Biochemist: The target is a bacterial nucleoid-associated protein of the YbaB/EbfC family, and the binder is a nanobody, numbered sequentially along its chain.

Target sequence: MLDKMKELWEMKRQMDEIKKELDAVTLESEDNYVRVGISGSQEIKSVFIKVELPSADKAKLEASLAETINRAVKQSQKAAAEKMSKLSGFKLPGQA

Starting nanobody: EVQLVESGGGLVQAGGSLRLSCVASGINIGITMPAWYRQPPGNERDWVATIFRDRTLYADSVKGRFTVSRDNAKNTLYLQMNSLEPEDTATYYCWDYLFNIWGQGTLVTVSS

Folding the sequences together gives this model.
Amino acid sequence: MLDKMKELWEMKRQMDEIKKELDAVTLESEDNYVRVGISGSQEIKSVFIKVELPSADKAKLEASLAETINRAVKQSQKAAAEKMSKLSGFKLPGQA
Amino acid sequence: EVQLVESGGGLVQAGGSLRLSCVASGINIGITMPAWYRQPPGNERDWVATIFRDRTLYADSVKGRFTVSRDNAKNTLYLQMNSLEPEDTATYYCWDYLFNIWGQGTLVTVSS
Repeated sequence: MLDKMKELWEMKRQMDEIKKELDAVTLESEDNYVRVGISGSQEIKSVFIKVELPSADKAKLEASLAETINRAVKQSQKAAAEKMSKLSGFKLPGQA
Repeated sequence: EVQLVESGGGLVQAGGSLRLSCVASGINIGITMPAWYRQPPGNERDWVATIFRDRTLYADSVKGRFTVSRDNAKNTLYLQMNSLEPEDTATYYCWDYLFNIWGQGTLVTVSS
């Protein structure tokens, strides 16, 4: 029972090291209304609204944000997949 | 884009077997940490099995009956389920720890 929990923790720790390398990958996606920053681990880092809110069309802004976030997620997935492809020949510490 | 798609669920009699598949695209399943989860009707998702590199780990409720494996050439994760019991009835999900991505699920119903 304790050995299973230690084994799961070690597997998660090794994967967390890889996730940290993906966090170092940064990307931006934007349109006329918003700019979204995202990491290679799909963490939203920033949202910037480019238009003045008092005069902004709420529906267009909301649609623009959803579309831009979805593009950012897809870009993050692609960049992470490319980086993981390069890491596939990499031996991680943890097995002697 | 990164996707996980489960298949192989269905209706099976108690004591029977099923093999579930999870086809990955956009990632190399051989270098991530994929897992199987299941959600019994009216309950929360429960962890079932994980594979990472050459190591596998199972929930106590399925150990000895279920086997997780993968075929890197087909980029596919498998769950072989033997000696099925009605308590194994659930929607089974494929999940990847690295991308925090879920598949759509495949329903397994085990009748008595």

Where is the site?

Structural biologist: It spans two helical stretches of the target, Lys4 to Asp23 and Gln77 to Ser85, plus nearby loops. All structures and binding effects here come from computation rather than measurement.

Biochemist: The starting nanobody is our reference. What about phenylalanine 52 to proline and arginine 55 to phenylalanine in CDR2, with isoleucine 101 to valine in CDR3?

Structural biologist: That candidate is predicted to bind more weakly. Neither it nor the reference has a reliable pose, so contacts cannot say why.

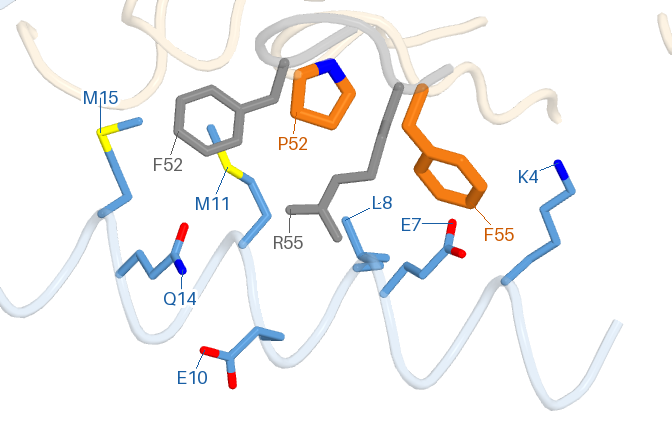
Arginine 55 to phenylalanine and phenylalanine 52 to proline near target Glu7 and Met11, with old side chains gray, new ones orange and target residues blue. The close-ups each come from a single predicted structure, whose polar contacts are dashed; the text counts only contacts that most of the models share.

Biochemist: And glycine 26 to glutamate in CDR1, with tyrosine 97 to leucine and leucine 98 to isoleucine in CDR3?

Structural biologist: A predicted loss. The binder's placement stays uncertain, leaving the cause open.

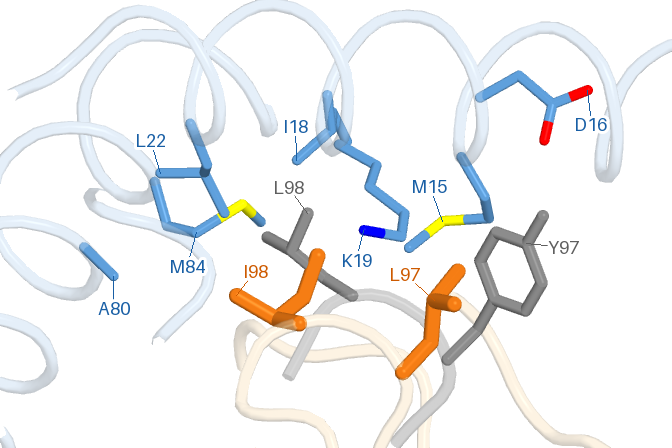
Leucine 98 to isoleucine and tyrosine 97 to leucine near target Met15 and Lys19.

Biochemist: Arginine 55 to glutamate alone?

Structural biologist: It scores below the reference. Reversing this CDR2 charge looks unfavorable, though there is no dependable pose to interpret.

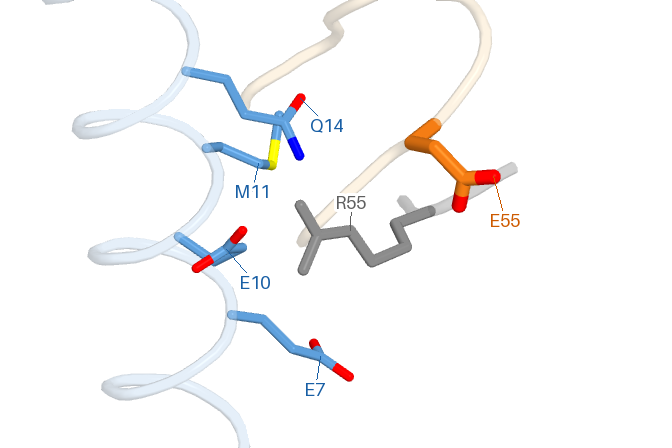
Arginine 55 to glutamate near target Glu7 and Glu10.

Biochemist: How about threonine 32 to tyrosine and methionine 33 to arginine in CDR1, plus tyrosine 97 to arginine?

Structural biologist: Together they are predicted to be deleterious, again with no settled interface to explain it.

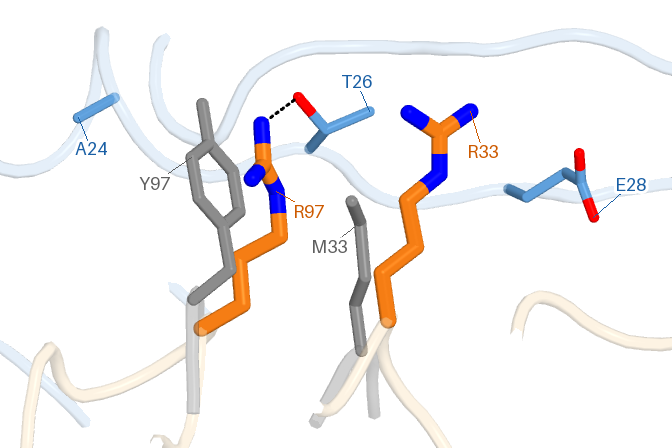
Tyrosine 97 to arginine and methionine 33 to arginine, with the old binder overlaid on the new pose, near target Thr26 and Glu28.

Biochemist: What does asparagine 28 to leucine do in CDR1?

Structural biologist: It brings a predicted gain and becomes the reference. A credible pose emerges, with Leu28 against target Gln77. Leucine may suit the nonpolar part of that side chain better than a small amide does.

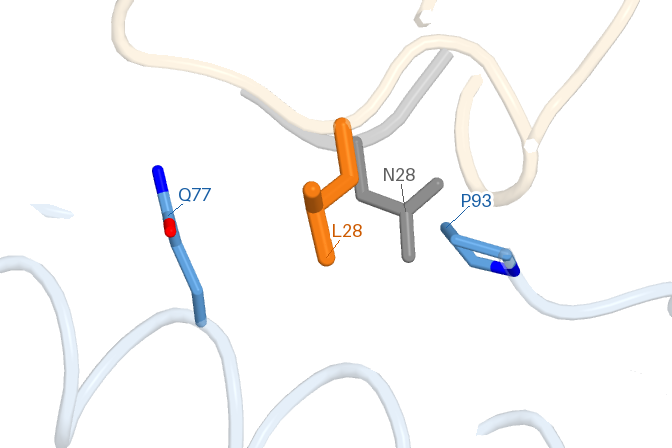
Asparagine 28 to leucine, with the old binder overlaid on the new pose, near target Gln77.

Biochemist: Suppose we add threonine 32 to arginine, phenylalanine 52 to arginine and leucine 98 to tyrosine.

Structural biologist: That scores far below the reference. Binder Thr32 only grazes target Met15, but Phe52 rests on target Met11, Gln14, Met15 and Phe90, and Leu98 on Met15 and Lys19. The candidate has no trustworthy pose, and no single change can be blamed.

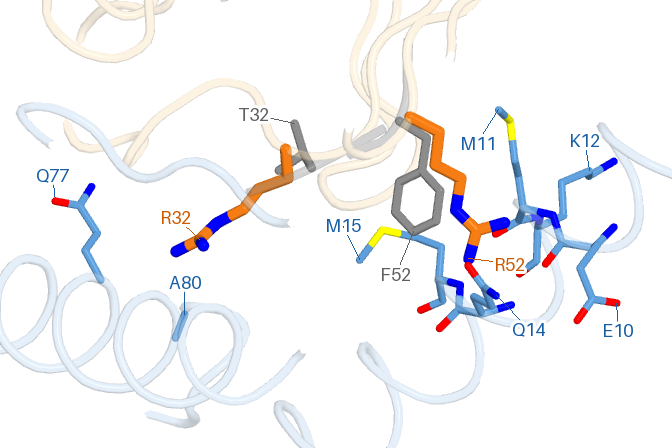
Phenylalanine 52 to arginine and threonine 32 to arginine, overlaid on the reference pose, near target Met11 and Met15.

Biochemist: And phenylalanine 52 to arginine with tyrosine 58 to isoleucine, both in CDR2?

Structural biologist: The pair is predicted to be deleterious, and the pose becomes uncertain. Binder Tyr58 hydrogen-bonds to target Lys4 through its backbone, which isoleucine could also supply, so losing the ring at 52 may matter more in this setting.

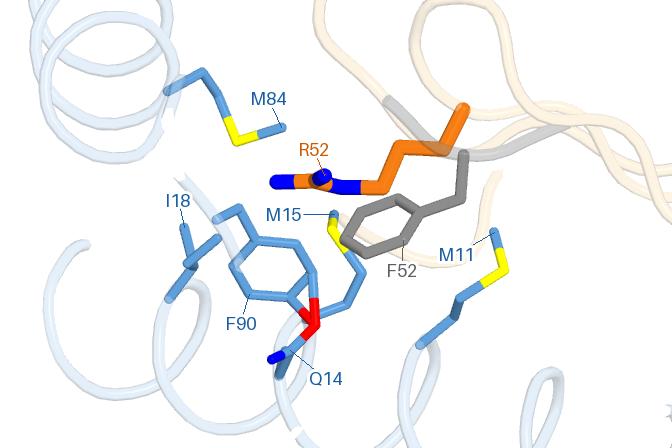
Phenylalanine 52 to arginine near target Met11, Met15 and Phe90.

Biochemist: What of glycine 30 to glutamate, methionine 33 to leucine, aspartate 54 to threonine and leucine 98 to tyrosine, spanning all three CDRs?

Structural biologist: This candidate is predicted to bind more tightly and takes over as reference. Binder Leu33 keeps the packing on target Met11, Lys12 and Met15, and Tyr98 that on Met15 and Lys19. Position 30 shifts from brushing target Phe90 to brushing Ala81 and Met84, while 54 loses a faint touch on Gly89. Contacts with target Gln42, Ser88 and Pro93 also go, so the gain has no obvious explanation.

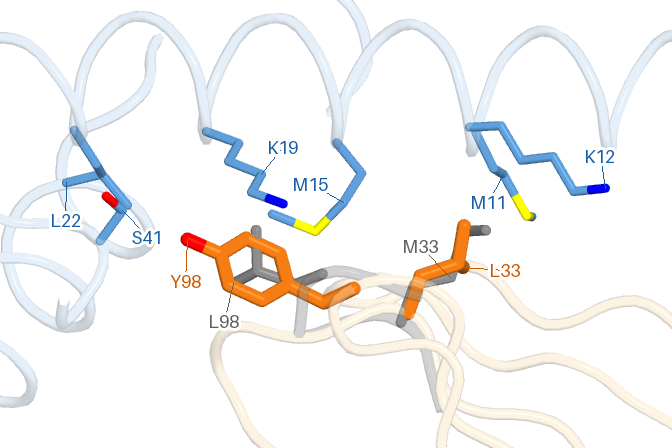
Methionine 33 to leucine and leucine 98 to tyrosine near target Met11, Met15 and Lys19.

Biochemist: Within CDR2, what about phenylalanine 52 to leucine, arginine 53 to lysine, arginine 55 to tyrosine and tyrosine 58 to methionine?

Structural biologist: A large predicted loss, with no reliable pose. In the reference, Phe52 lies against the target's methionines, Arg53 against target Met84 and Leu87, and Arg55 forms a salt bridge with target Glu7. Tyrosine cannot supply that charge, which may contribute.

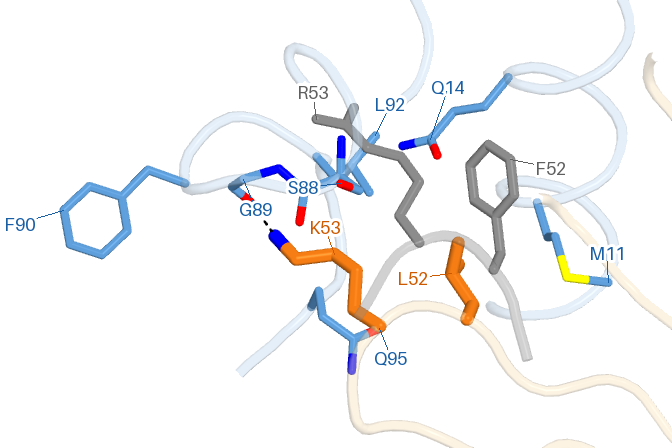
Phenylalanine 52 to leucine and arginine 53 to lysine near target Met11, Gln14 and Phe90.

Biochemist: Just threonine 32 to arginine and phenylalanine 52 to arginine?

Structural biologist: Predicted binding is much weaker, and the placement is again unresolved. Both binder positions border target Met15, so two new positive charges may be hard to accommodate with the loops arranged this way.

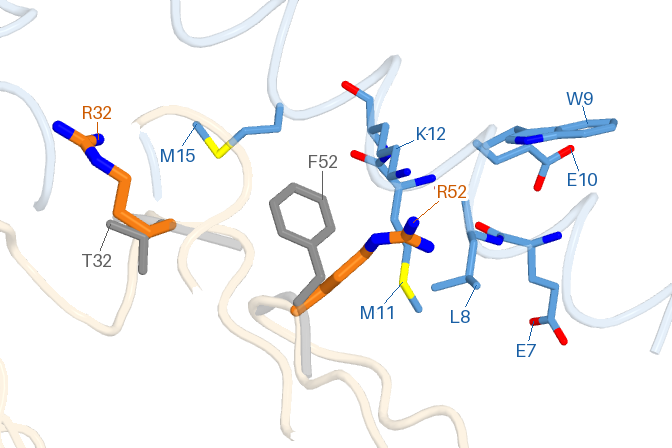
Phenylalanine 52 to arginine and threonine 32 to arginine, overlaid on the reference pose, near target Met11 and Met15.

Biochemist: And isoleucine 31 to glycine, threonine 32 to arginine and proline 34 to leucine, all in CDR1?

Structural biologist: A large predicted gain, giving a new reference. Position 31 gives up packing on target Ala80, Ala81 and Met84, while Arg32 now lies against Met84. Position 34 has no lasting contact either way. Binder Leu28, Glu30 and Tyr98 gain target Ala81, Ser85 and Leu22, respectively. Adding glycine and removing proline may let the loop reseat, though the changes cannot be separated.

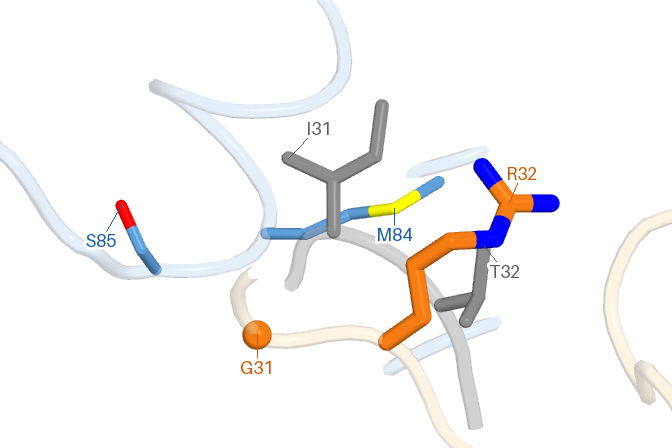
Isoleucine 31 to glycine and threonine 32 to arginine, with the old binder overlaid on the new pose, near target Met84 and Ser85.

Biochemist: What happens with glutamate 30 to glycine, glycine 31 to isoleucine and arginine 32 to threonine?

Structural biologist: These reversions score far below the reference. Ile31 regains target Ala80 and Met84, but position 30 leaves Ser85 and position 32 leaves Met84. Binder Leu28 also loses target Ala81, and Leu33 loses Met15. Keeping Leu34 is evidently not enough.

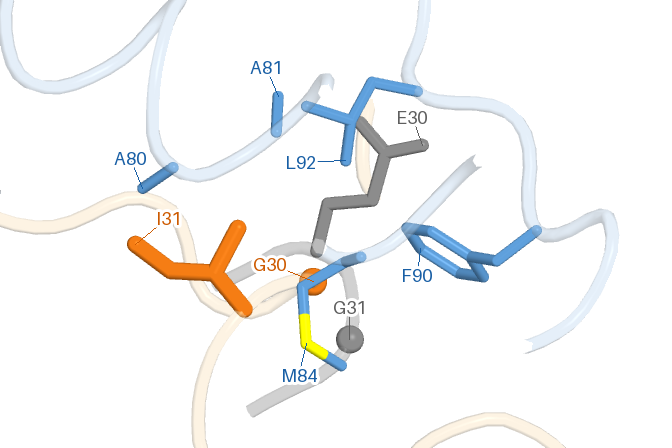
Glycine 31 to isoleucine and glutamate 30 to glycine, with the old binder overlaid on the new pose, near target Ala80 and Met84.

Biochemist: How about isoleucine 29 to leucine in CDR1, with arginine 32 to leucine and tyrosine 98 to leucine?

Structural biologist: The set is predicted to be strongly deleterious. Position 29 stays off the target, and Leu32 still meets target Met84. Leu98 keeps target Met15 and Lys19 but loses Leu22, Met84 and a hydrogen bond to Ser41, suggesting that tyrosine's reach and hydroxyl matter here. Binder Leu28 also slips off target Gln77.

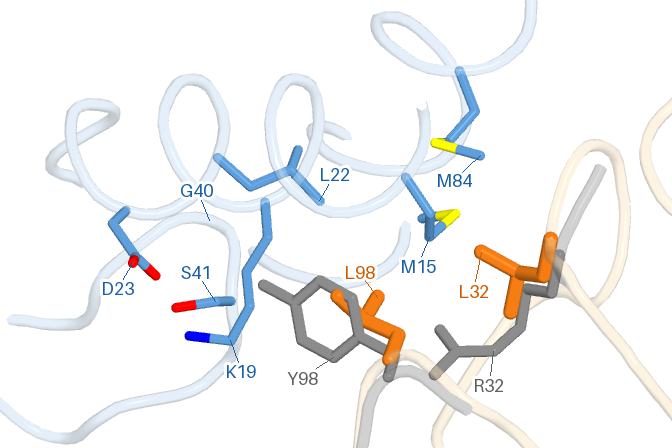
Tyrosine 98 to leucine and arginine 32 to leucine near target Leu22, Ser41 and Met84.

Biochemist: Arginine 53 to glycine with tyrosine 97 to leucine?

Structural biologist: That is predicted to bind far more weakly, without a credible pose. Binder Arg53 hydrogen-bonds to the backbone of target Lys83 and Met84, while Tyr97 lies along target Lys12 and Met15 and hydrogen-bonds to Asp16. Neither new side chain can make those bonds, a plausible cause.

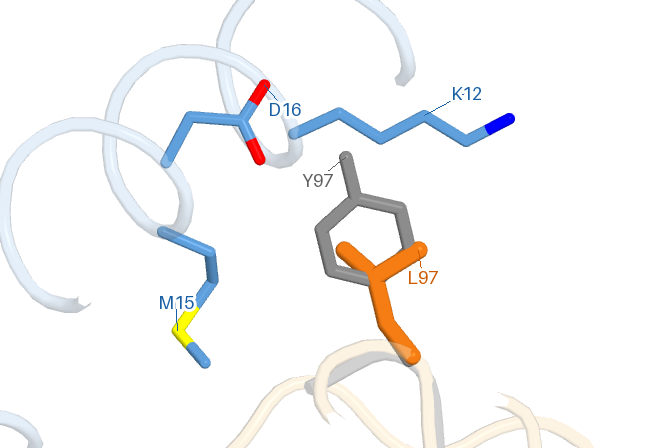
Tyrosine 97 to leucine, overlaid on the reference pose, near target Lys12, Met15 and Asp16.

Biochemist: And phenylalanine 52 to arginine with asparagine 100 to aspartate in CDR3?

Structural biologist: The pair is predicted to be beneficial and becomes the reference. Arg52 drops target Gln14, keeps Met11 and Met15, and adds a hydrogen bond to the Met84 backbone. Binder Arg55 loses target Met11, and position 100 makes no persistent contact before or after. Arginine at 52 featured in earlier losses, so it may depend on the reshaped CDR1 or on Asp100.

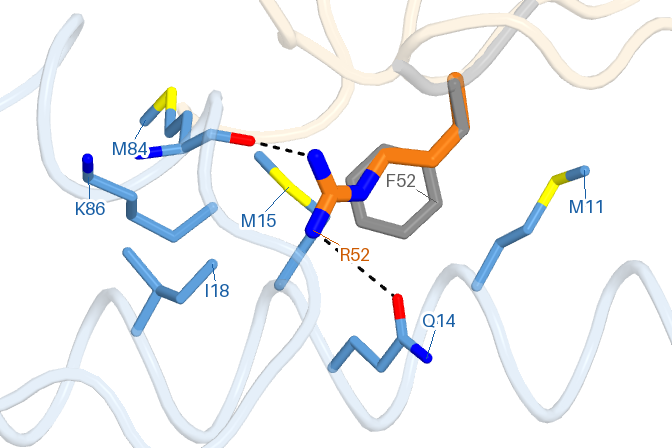
Phenylalanine 52 to arginine near target Met11, Met15 and Met84.

Biochemist: What about arginine 32 to aspartate, tyrosine 97 to proline and tyrosine 98 to asparagine?

Structural biologist: A large predicted loss, leaving no dependable pose. Short aspartate probably cannot cover target Met84 as arginine does, and both rings over target Met15 disappear, along with the hydroxyls that bond to Asp16 and Ser41.

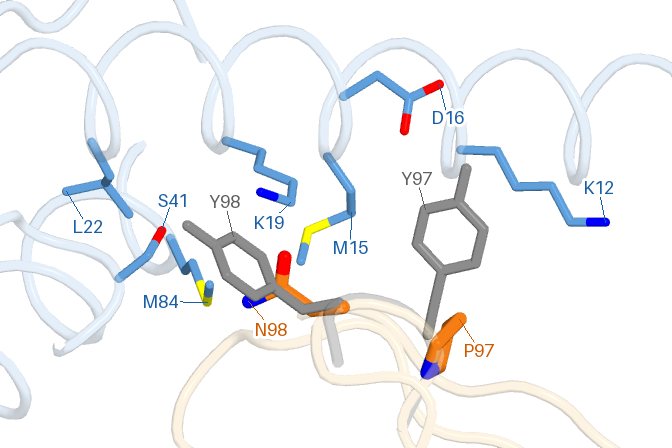
Tyrosine 98 to asparagine and tyrosine 97 to proline, overlaid on the reference pose, near target Met15, Asp16 and Ser41.

Biochemist: Which design is best overall?

Structural biologist: The reference carrying Arg52 and Asp100, which has a confidently modelled interface and is predicted to bind far more tightly than the start.

Its sequence: EVQLVESGGGLVQAGGSLRLSCVASGILIEGRLLAWYRQPPGNERDWVATIRRTRTLYADSVKGRFTVSRDNAKNTLYLQMNSLEPEDTATYYCWDYYFDIWGQGTLVTVSS

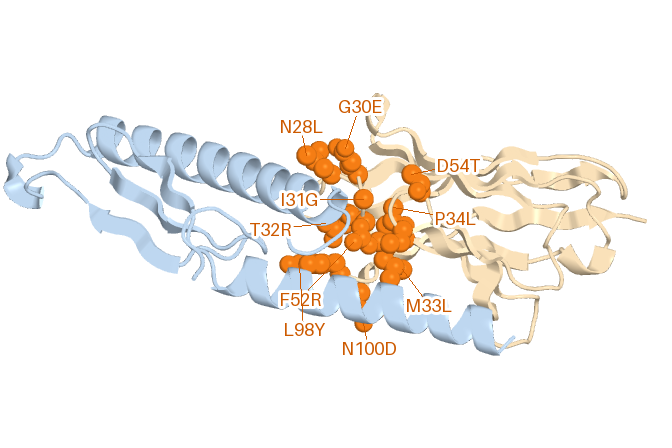
The final complex, target pale blue and binder pale orange, with side chains that differ from the start as orange spheres.

Biochemist: So what does this target want?

Structural biologist: The predictions favor covering its Met11, Met15 and Met84 while making hydrogen bonds around them. On the binder, that means leucines at 28 and 33, and tyrosines at 97 and 98 reaching target Asp16 and Ser41. Binder Glu30 bonds to target Ser85, with Gly31 and Arg32 alongside. Arginines at 52 and 53 bond to target backbone, and Arg55 pairs with target Glu7. In the framework, Trp47 packs on target Lys4 and Leu8, and Asp60 pairs with Lys4.

The predictions argue against shrinking the CDR3 tyrosines, removing the positive charge at 55, or placing arginine at 52 without its accompanying changes. Most changes came in groups, so these preferences apply best in combination.